User: What is the target, and where does the binder sit on it?

Reply: It is a methylated-DNA--[protein]-cysteine S-methyltransferase from Spirochaetaceae, a type of DNA repair protein. The site takes in a strand, a neighboring helix and nearby loops.

User: The binder is a 64-residue minibinder, and these are the sequences.

Target: MNPNNVSATVFTHSMKSPIGPLYLAVDRDGAVLRISYTPVHDDLSDFRVEENRYACGELAYQLEEYFQGRLHHFELDVVLEGTDFQMDVWSRVQKIPFGSTMTYGEVAQKVGRKFAAQAVGRAVGINPVPIVIPCHRVVPKSGGLGEYSLSRLDAVRGREIKEFLLELEGVHTGEG

Starting binder: ERRRLGPFEFEFVDSETVRVRSRSGEESLHRLQIRRDADTGNLIYELRDLDTGITLRITVPPEQ

Structure prediction before any mutation:
Amino acid sequence: MNPNNVSATVFTHSMKSPIGPLYLAVDRDGAVLRISYTPVHDDLSDFRVEENRYACGELAYQLEEYFQGRLHHFELDVVLEGTDFQMDVWSRVQKIPFGSTMTYGEVAQKVGRKFAAQAVGRAVGINPVPIVIPCHRVVPKSGGLGEYSLSRLDAVRGREIKEFLLELEGVHTGEG
Amino acid sequence: ERRRLGPFEFEFVDSETVRVRSRSGEESLHRLQIRRDADTGNLIYELRDLDTGITLRITVPPEQ
Repeated sequence: MNPNNVSATVFTHSMKSPIGPLYLAVDRDGAVLRISYTPVHDDLSDFRVEENRYACGELAYQLEEYFQGRLHHFELDVVLEGTDFQMDVWSRVQKIPFGSTMTYGEVAQKVGRKFAAQAVGRAVGINPVPIVIPCHRVVPKSGGLGEYSLSRLDAVRGREIKEFLLELEGVHTGEG
Repeated sequence: ERRRLGPFEFEFVDSETVRVRSRSGEESLHRLQIRRDADTGNLIYELRDLDTGITLRITVPPEQ
């Protein structure tokens, strides 16, 4: 029996940001597990959850630097877990540079599923670590913002956040 | 020796480092750690991309 590993511990913290509170979760080693726009981390119910701002400190610091426009590339350990397709999509989305975008169809092509743009949209819509995994950089071919429904955000708020992030990065949100 | 794990193929470069090939053909170096979850018996593969710092966790259940 390993008494130190019966329940994995997750450390949480909330921070202020220009787009409202961000709710952070990291593991014992500081690897990022979740960023949420709402205070609920539904999928962490099996963990021992403990508020600890110092454990989340590096994540919070880099997010602050990002919002100030000083950081364009995160230097963080991130743990992603999902279906094979989800991990393909998130892994490819991670490589989209600050200030650049890809369409849903282009992401689908890069993961070898060129007709799967709608499935890409569903995968990015459940990204557990937005901003650091930059799903806001994935946009429709037709122009506009598309949807941004992470963290159970309503459609209006989600588009406001996505627009803010793209504008911070110097990307003009398209008019068709 | 190539092995398959979820969407990825990988081969060892040394005892802890693997070269991972995505479906697009892109290759990158990862640190591989394998552990067993004592509660479930699952093998947990953690692949940390040495360039991006992203760790992909793949859980393989024990055979029935």

How do they meet?

Reply: Every structure and binding outcome here is a computed prediction, with nothing measured. The binder's sixth strand pairs with the target's strand through backbone hydrogen bonds from binder T55 and R57 to target V78 and L80. Binder I54, L56 and I58 rest on largely hydrophobic surface, while binder R23 and R48 form salt bridges with target D88 and D77, respectively.

User: What does the binder edit E26Y do?

Reply: The mutant scores far below the starting design, our running best. Binder E26, on the fourth strand, has no stable contact with the target, and the tyrosine version cannot be placed reliably. The contacts leave this drop unexplained.

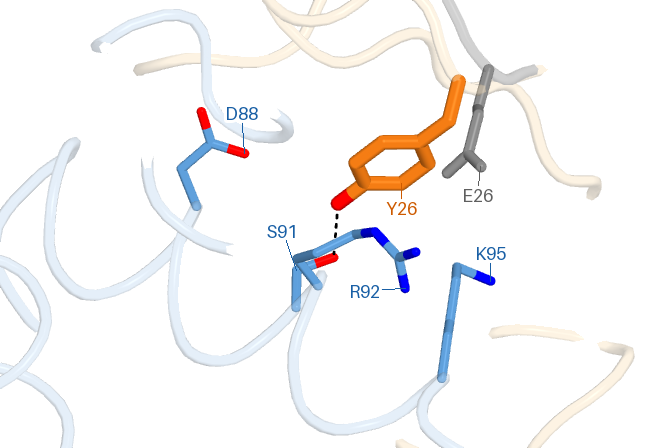
E26Y near target D88, S91, R92 and K95, with the old side chain gray, the new one orange and target residues blue. These views use one predicted model apiece and draw its polar contacts as dashes; some don't hold up in repeat predictions, and the text doesn't count them.

User: And I54K?

Reply: Predicted affinity is far lower. Binder I54 nestles against target V78, Q94 and I133, whereas the lysine mutant has no dependable pose. A charge is probably costly in this mostly nonpolar spot.

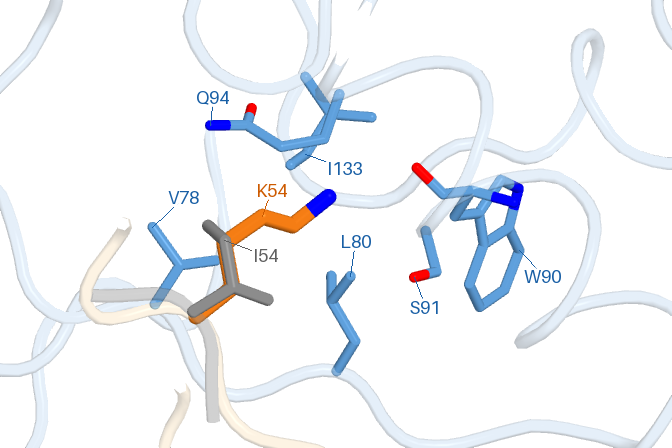
I54K laid onto the earlier pose, beside target V78, L80, Q94 and I133.

User: How about I58E?

Reply: It also scores far below the running best. Binder I58 leans on target M87, and with glutamate the modeled placement becomes uncertain. A carboxylate likely makes a poor partner for methionine, especially with the target's acidic D84 nearby.

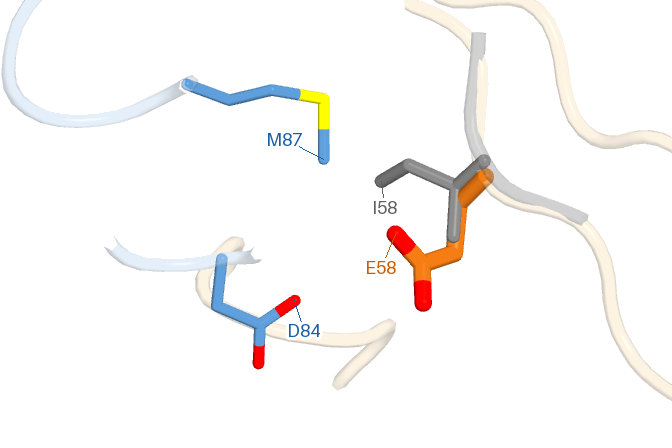
I58E laid onto the earlier pose, with target D84 and M87.

User: What happens with L56M?

Reply: This mutant scores above the starting design and becomes the running best. In the middle of the pairing strand, binder L56 touches target L80 and M87; methionine keeps L80 and reaches S91 instead of M87. Its flexible, unbranched chain may fit more easily between the target's strand and helix. Binder I54 also loses target Q94, and the pairing slips along, so that binder T55 now bonds to target L76 and V78.

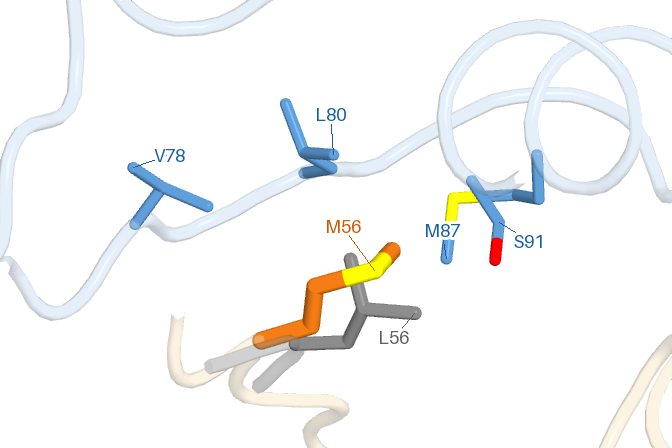
L56M with the old binder laid onto the new pose, among target V78, L80, M87 and S91.

User: With M56 in place, what does G53R do?

Reply: Predicted affinity is lower than for the running best. Binder G53 only grazes target F74, E75 and L76. Arginine forms salt bridges with target E75 and D77, lies along L76 and bonds to V78 through its backbone. But the pose shifts, and despite further gains, binder P7 loses target M87 and D88 while binder F8 loses target S91. Those losses on the helix may outweigh the new charge pairs.

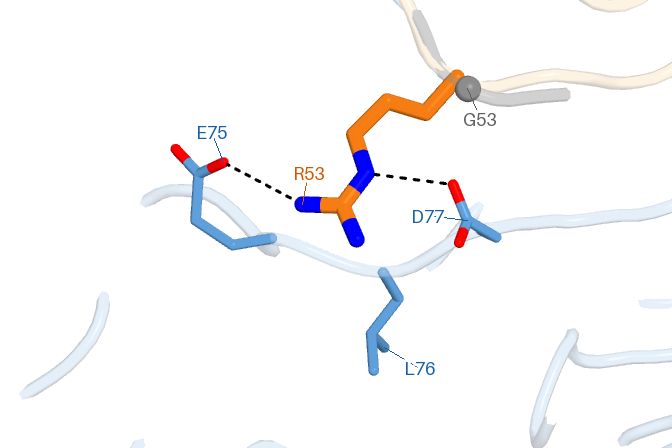
G53R with the old binder laid onto the new pose, beside target E75, L76 and D77.

User: What about I54V?

Reply: It scores far below the running best. Binder I54 currently rests on target F74, and the smaller valine meets Q94 instead. Binder E26 gains a salt bridge to target K110, but binder D49 and T52 lose their hydrogen bonds to target Q94, and binder I58 leaves target M87. Removing a single carbon seems to unsettle contacts well beyond its own position.

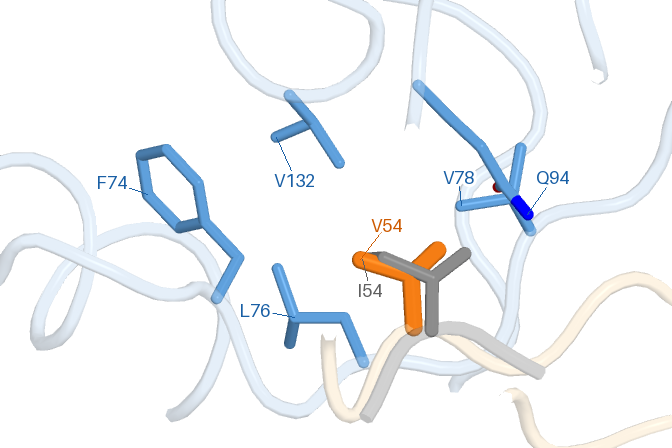
I54V with target F74, L76, V78 and Q94.

User: And I58F?

Reply: The predicted affinity comes out lower. Isoleucine and phenylalanine at this binder position both lie against target M87. Aromatic rings often pair well with methionine, so the contacts offer no clear reason for the decline.

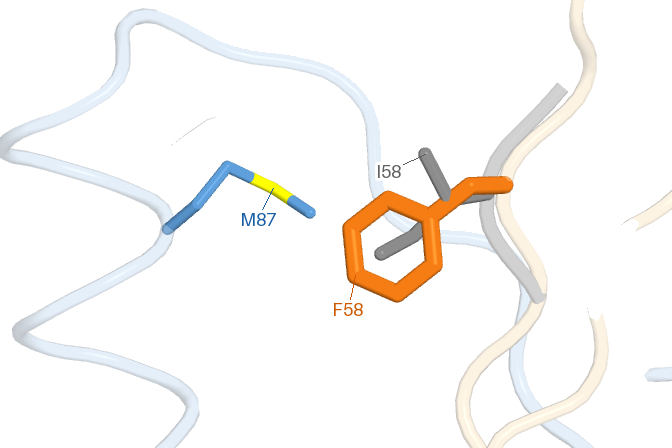
I58F next to target M87.

User: How does G6L+D37E+R57N fare?

Reply: Far below the running best is where it scores, and its pose is unreliable. Beforehand, binder G6 brushes target D84 and binder D37 has no lasting contact. Binder R57 forms salt bridges with target D27 and D29, rests on V79 and bonds to V78's backbone. Neutral asparagine cannot make those salt bridges, a plausible cost, though the three edits cannot be separated.

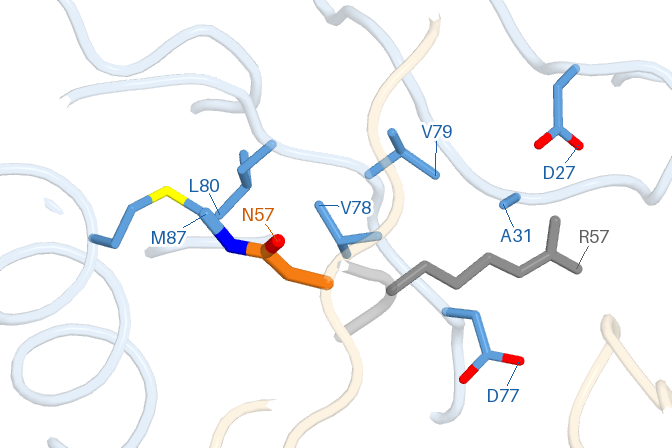
R57N with target D27, V78, V79 and L80.

User: What does E26D give?

Reply: Lower predicted affinity. In the running best, binder E26 lies against target R92 and forms a salt bridge with it. Aspartate pairs with target K110 instead. The charge is the same, but the shorter chain may give up useful packing along the arginine.

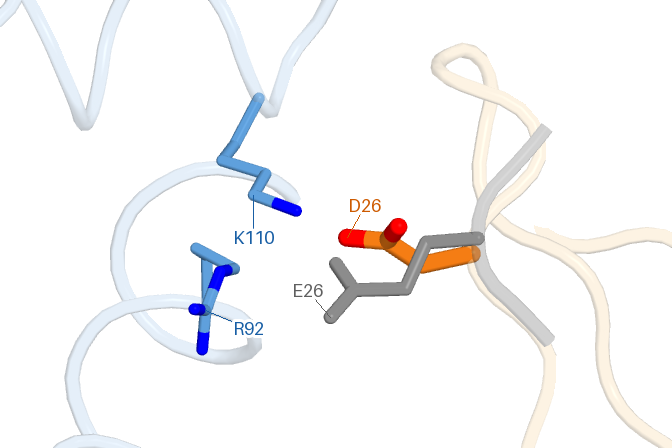
E26D with target R92 and K110.

User: What about G6R+Y45F+M56F?

Reply: The mutant scores far below the running best, and the model cannot settle on a placement. Before the edits, binder G6 skims target D84, binder Y45 makes no consistent contact, and binder M56 fits against target L80 and S91. A rigid ring might crowd the methionine's space, but either of the other edits could be responsible.

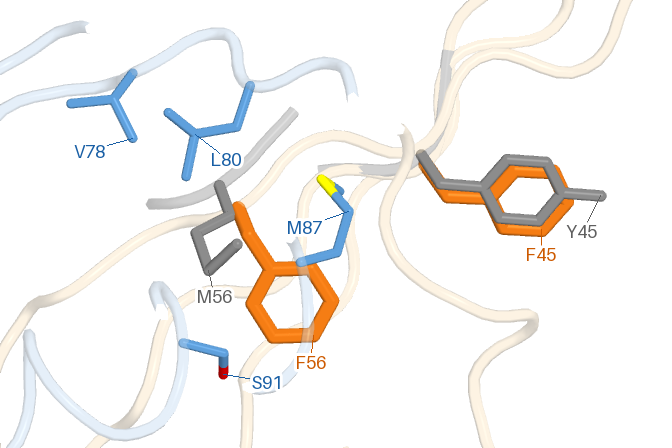
M56F and Y45F laid onto the earlier pose, with target V78, L80, M87 and S91.

User: And S22Q+T52S+I54V?

Reply: Predicted affinity is far lower, with no trustworthy pose. In the running best, binder S22 just reaches target K110, binder T52 hydrogen-bonds to target Q94 and touches K95, and binder I54 sits on target F74. Serine keeps threonine's hydroxyl but lacks its methyl for packing. Since I54V alone causes a large drop on this background, it may be enough to account for the result.

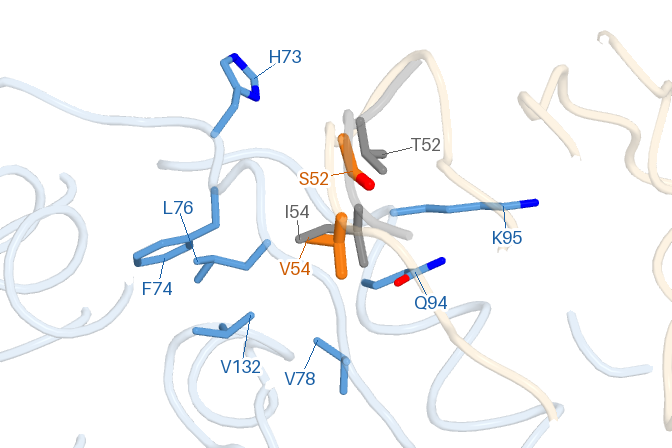
I54V and T52S with target F74, V78, Q94 and K95.

User: How does D39A+T55V+P61Y compare?

Reply: It scores far below the running best and cannot be positioned with confidence. Alanine removes the charge that binder D39 uses to pair with target R28. Valine removes the hydroxyl of binder T55, which hydrogen-bonds to target D77 alongside its backbone pairing. Binder P61 has no regular contact to lose. Either polar loss could matter, but neither is isolated.

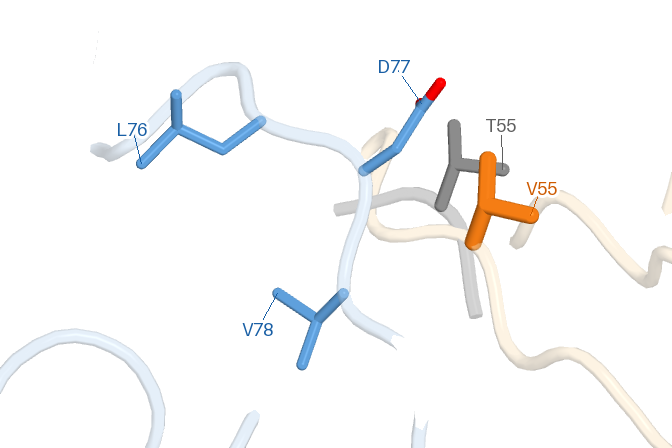
T55V beside target L76, D77 and V78.

User: What happens with G53R+I54V+I58F?

Reply: Predicted affinity is higher, making this the running best, with M56 retained. The pose shifts. Where glycine hardly made contact, binder R53 forms a salt bridge with target D77, lies on L76 and hydrogen-bonds to the backbones of E75 and V78. Binder position 54 leaves target F74 for V78, L80 and Q94, while binder F58 stays on target M87.

Binder T55 pairs with target V78 and L80 again, as at the start. Binder E26 and R48 gain salt bridges to target K110 and D77, respectively, though binder P7, S24 and S28 lose contacts. Each edit alone scores below the same parent, so the gain appears to depend on combining them, perhaps because they suit the shifted pairing together.

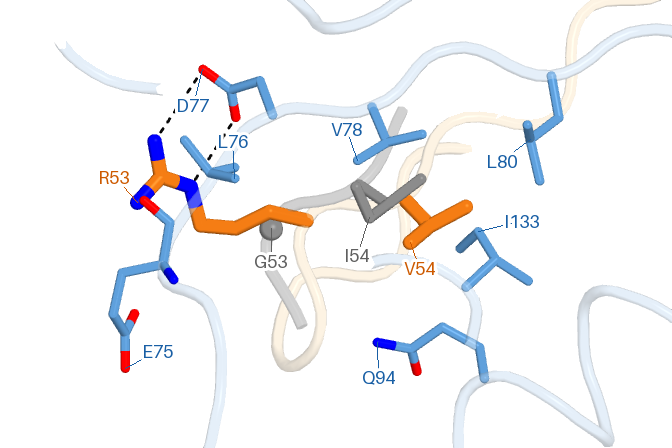
I54V and G53R with the old binder laid onto the new pose, among target E75, D77, V78, L80 and Q94.

User: From there, what does T55D do?

Reply: It scores far below the running best. Binder T55 makes backbone bonds to target V78 and L80 and rests on V79; the aspartate mutant finds no reliable pose. Aspartate favors strands less than threonine does and would bring negative charge near target D77, both possible reasons.

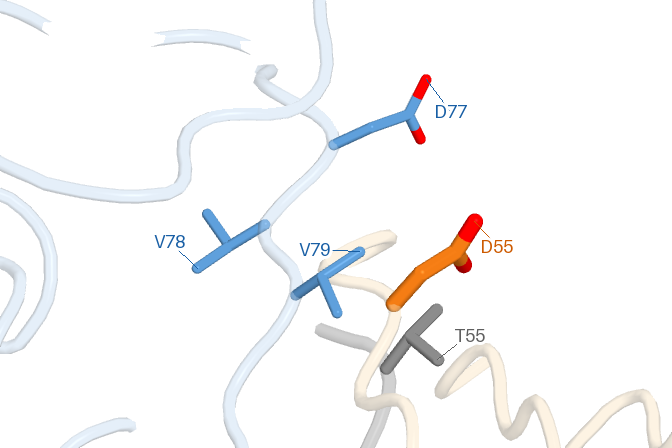
T55D laid onto the earlier pose, with target D77, V78 and V79.

User: And R57P?

Reply: Predicted affinity falls far lower, and the placement is uncertain. Binder R57 lies across target V79 and E81 and makes a backbone bond with L80. Proline has no backbone NH to donate and bends strands, so it probably disrupts the pairing.

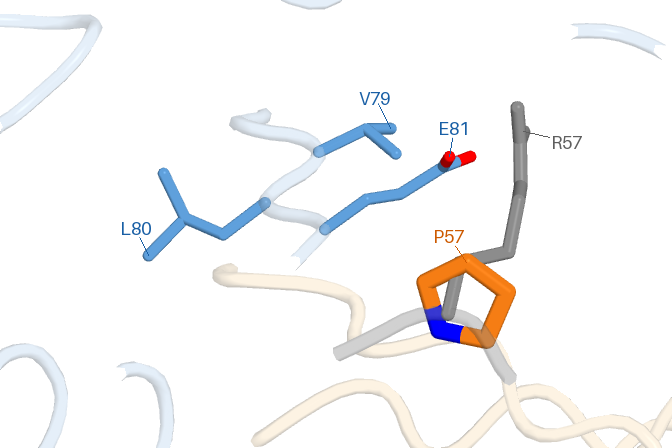
R57P beside target V79, L80 and E81.

User: What about E46D?

Reply: This mutant scores above the running best and takes its place. Binder position 46, on the fifth strand, has no persistent target contact as either glutamate or aspartate. Any effect may be indirect, as the contacts do not explain the gain.

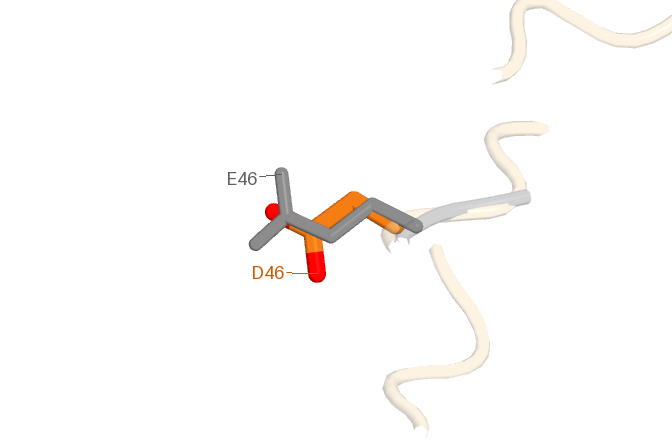
E46D, with no target residue close enough to be drawn.

User: And D39E?

Reply: Predicted affinity is about the same, so the running best keeps D39. That binder loop residue hydrogen-bonds to target S7, while the longer glutamate only brushes S7 and A8. The bond seems to contribute little.

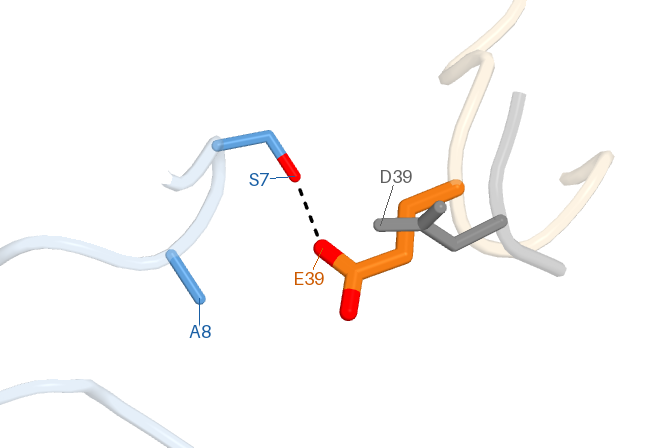
D39E near target S7 and A8.

User: Which design is best overall?

Reply: The one carrying E46D+G53R+I54V+L56M+I58F. It scores far above the starting design, and its interface is predicted with confidence.

Final binder: ERRRLGPFEFEFVDSETVRVRSRSGEESLHRLQIRRDADTGNLIYDLRDLDTRVTMRFTVPPEQ

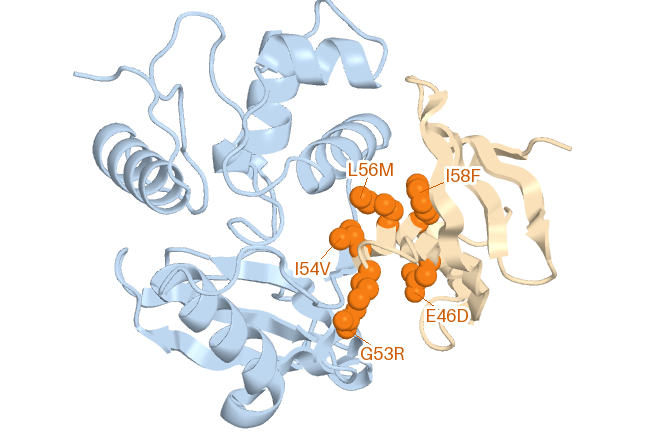
The final complex, with the target pale blue, the binder pale orange and the side chains that differ from the start as orange spheres.

User: So what does this target want from a binder?

Reply: The predictions favor a strand, binder positions 53 to 59, paired with the target's backbone from V78 to E81. It needs strand-friendly residues such as binder T55 and R57, which also cover target V79. Hydrophobic side chains carry the packing: binder V54 against target V78, L80 and I133, a flexible M56 against target L80, M87, W90 and S91, and F58 against target M87. Binder P7 and F8 add contact with the helix.

Around that core, the models favor positive charges facing the target's acids, with binder R48 and R53 at target D77 and binder R23 at target D88. Binder T52 and T59 supply hydrogen bonds to target Q94 and E81, respectively. Glutamate is preferred at binder position 26 and aspartate at 46, the latter for no visible reason.

The predictions argue against lysine at binder position 54, glutamate at 58, aspartate at 55 and proline at 57. They also argue against adopting R53, V54 or F58 singly, since these score above their parent only as a set.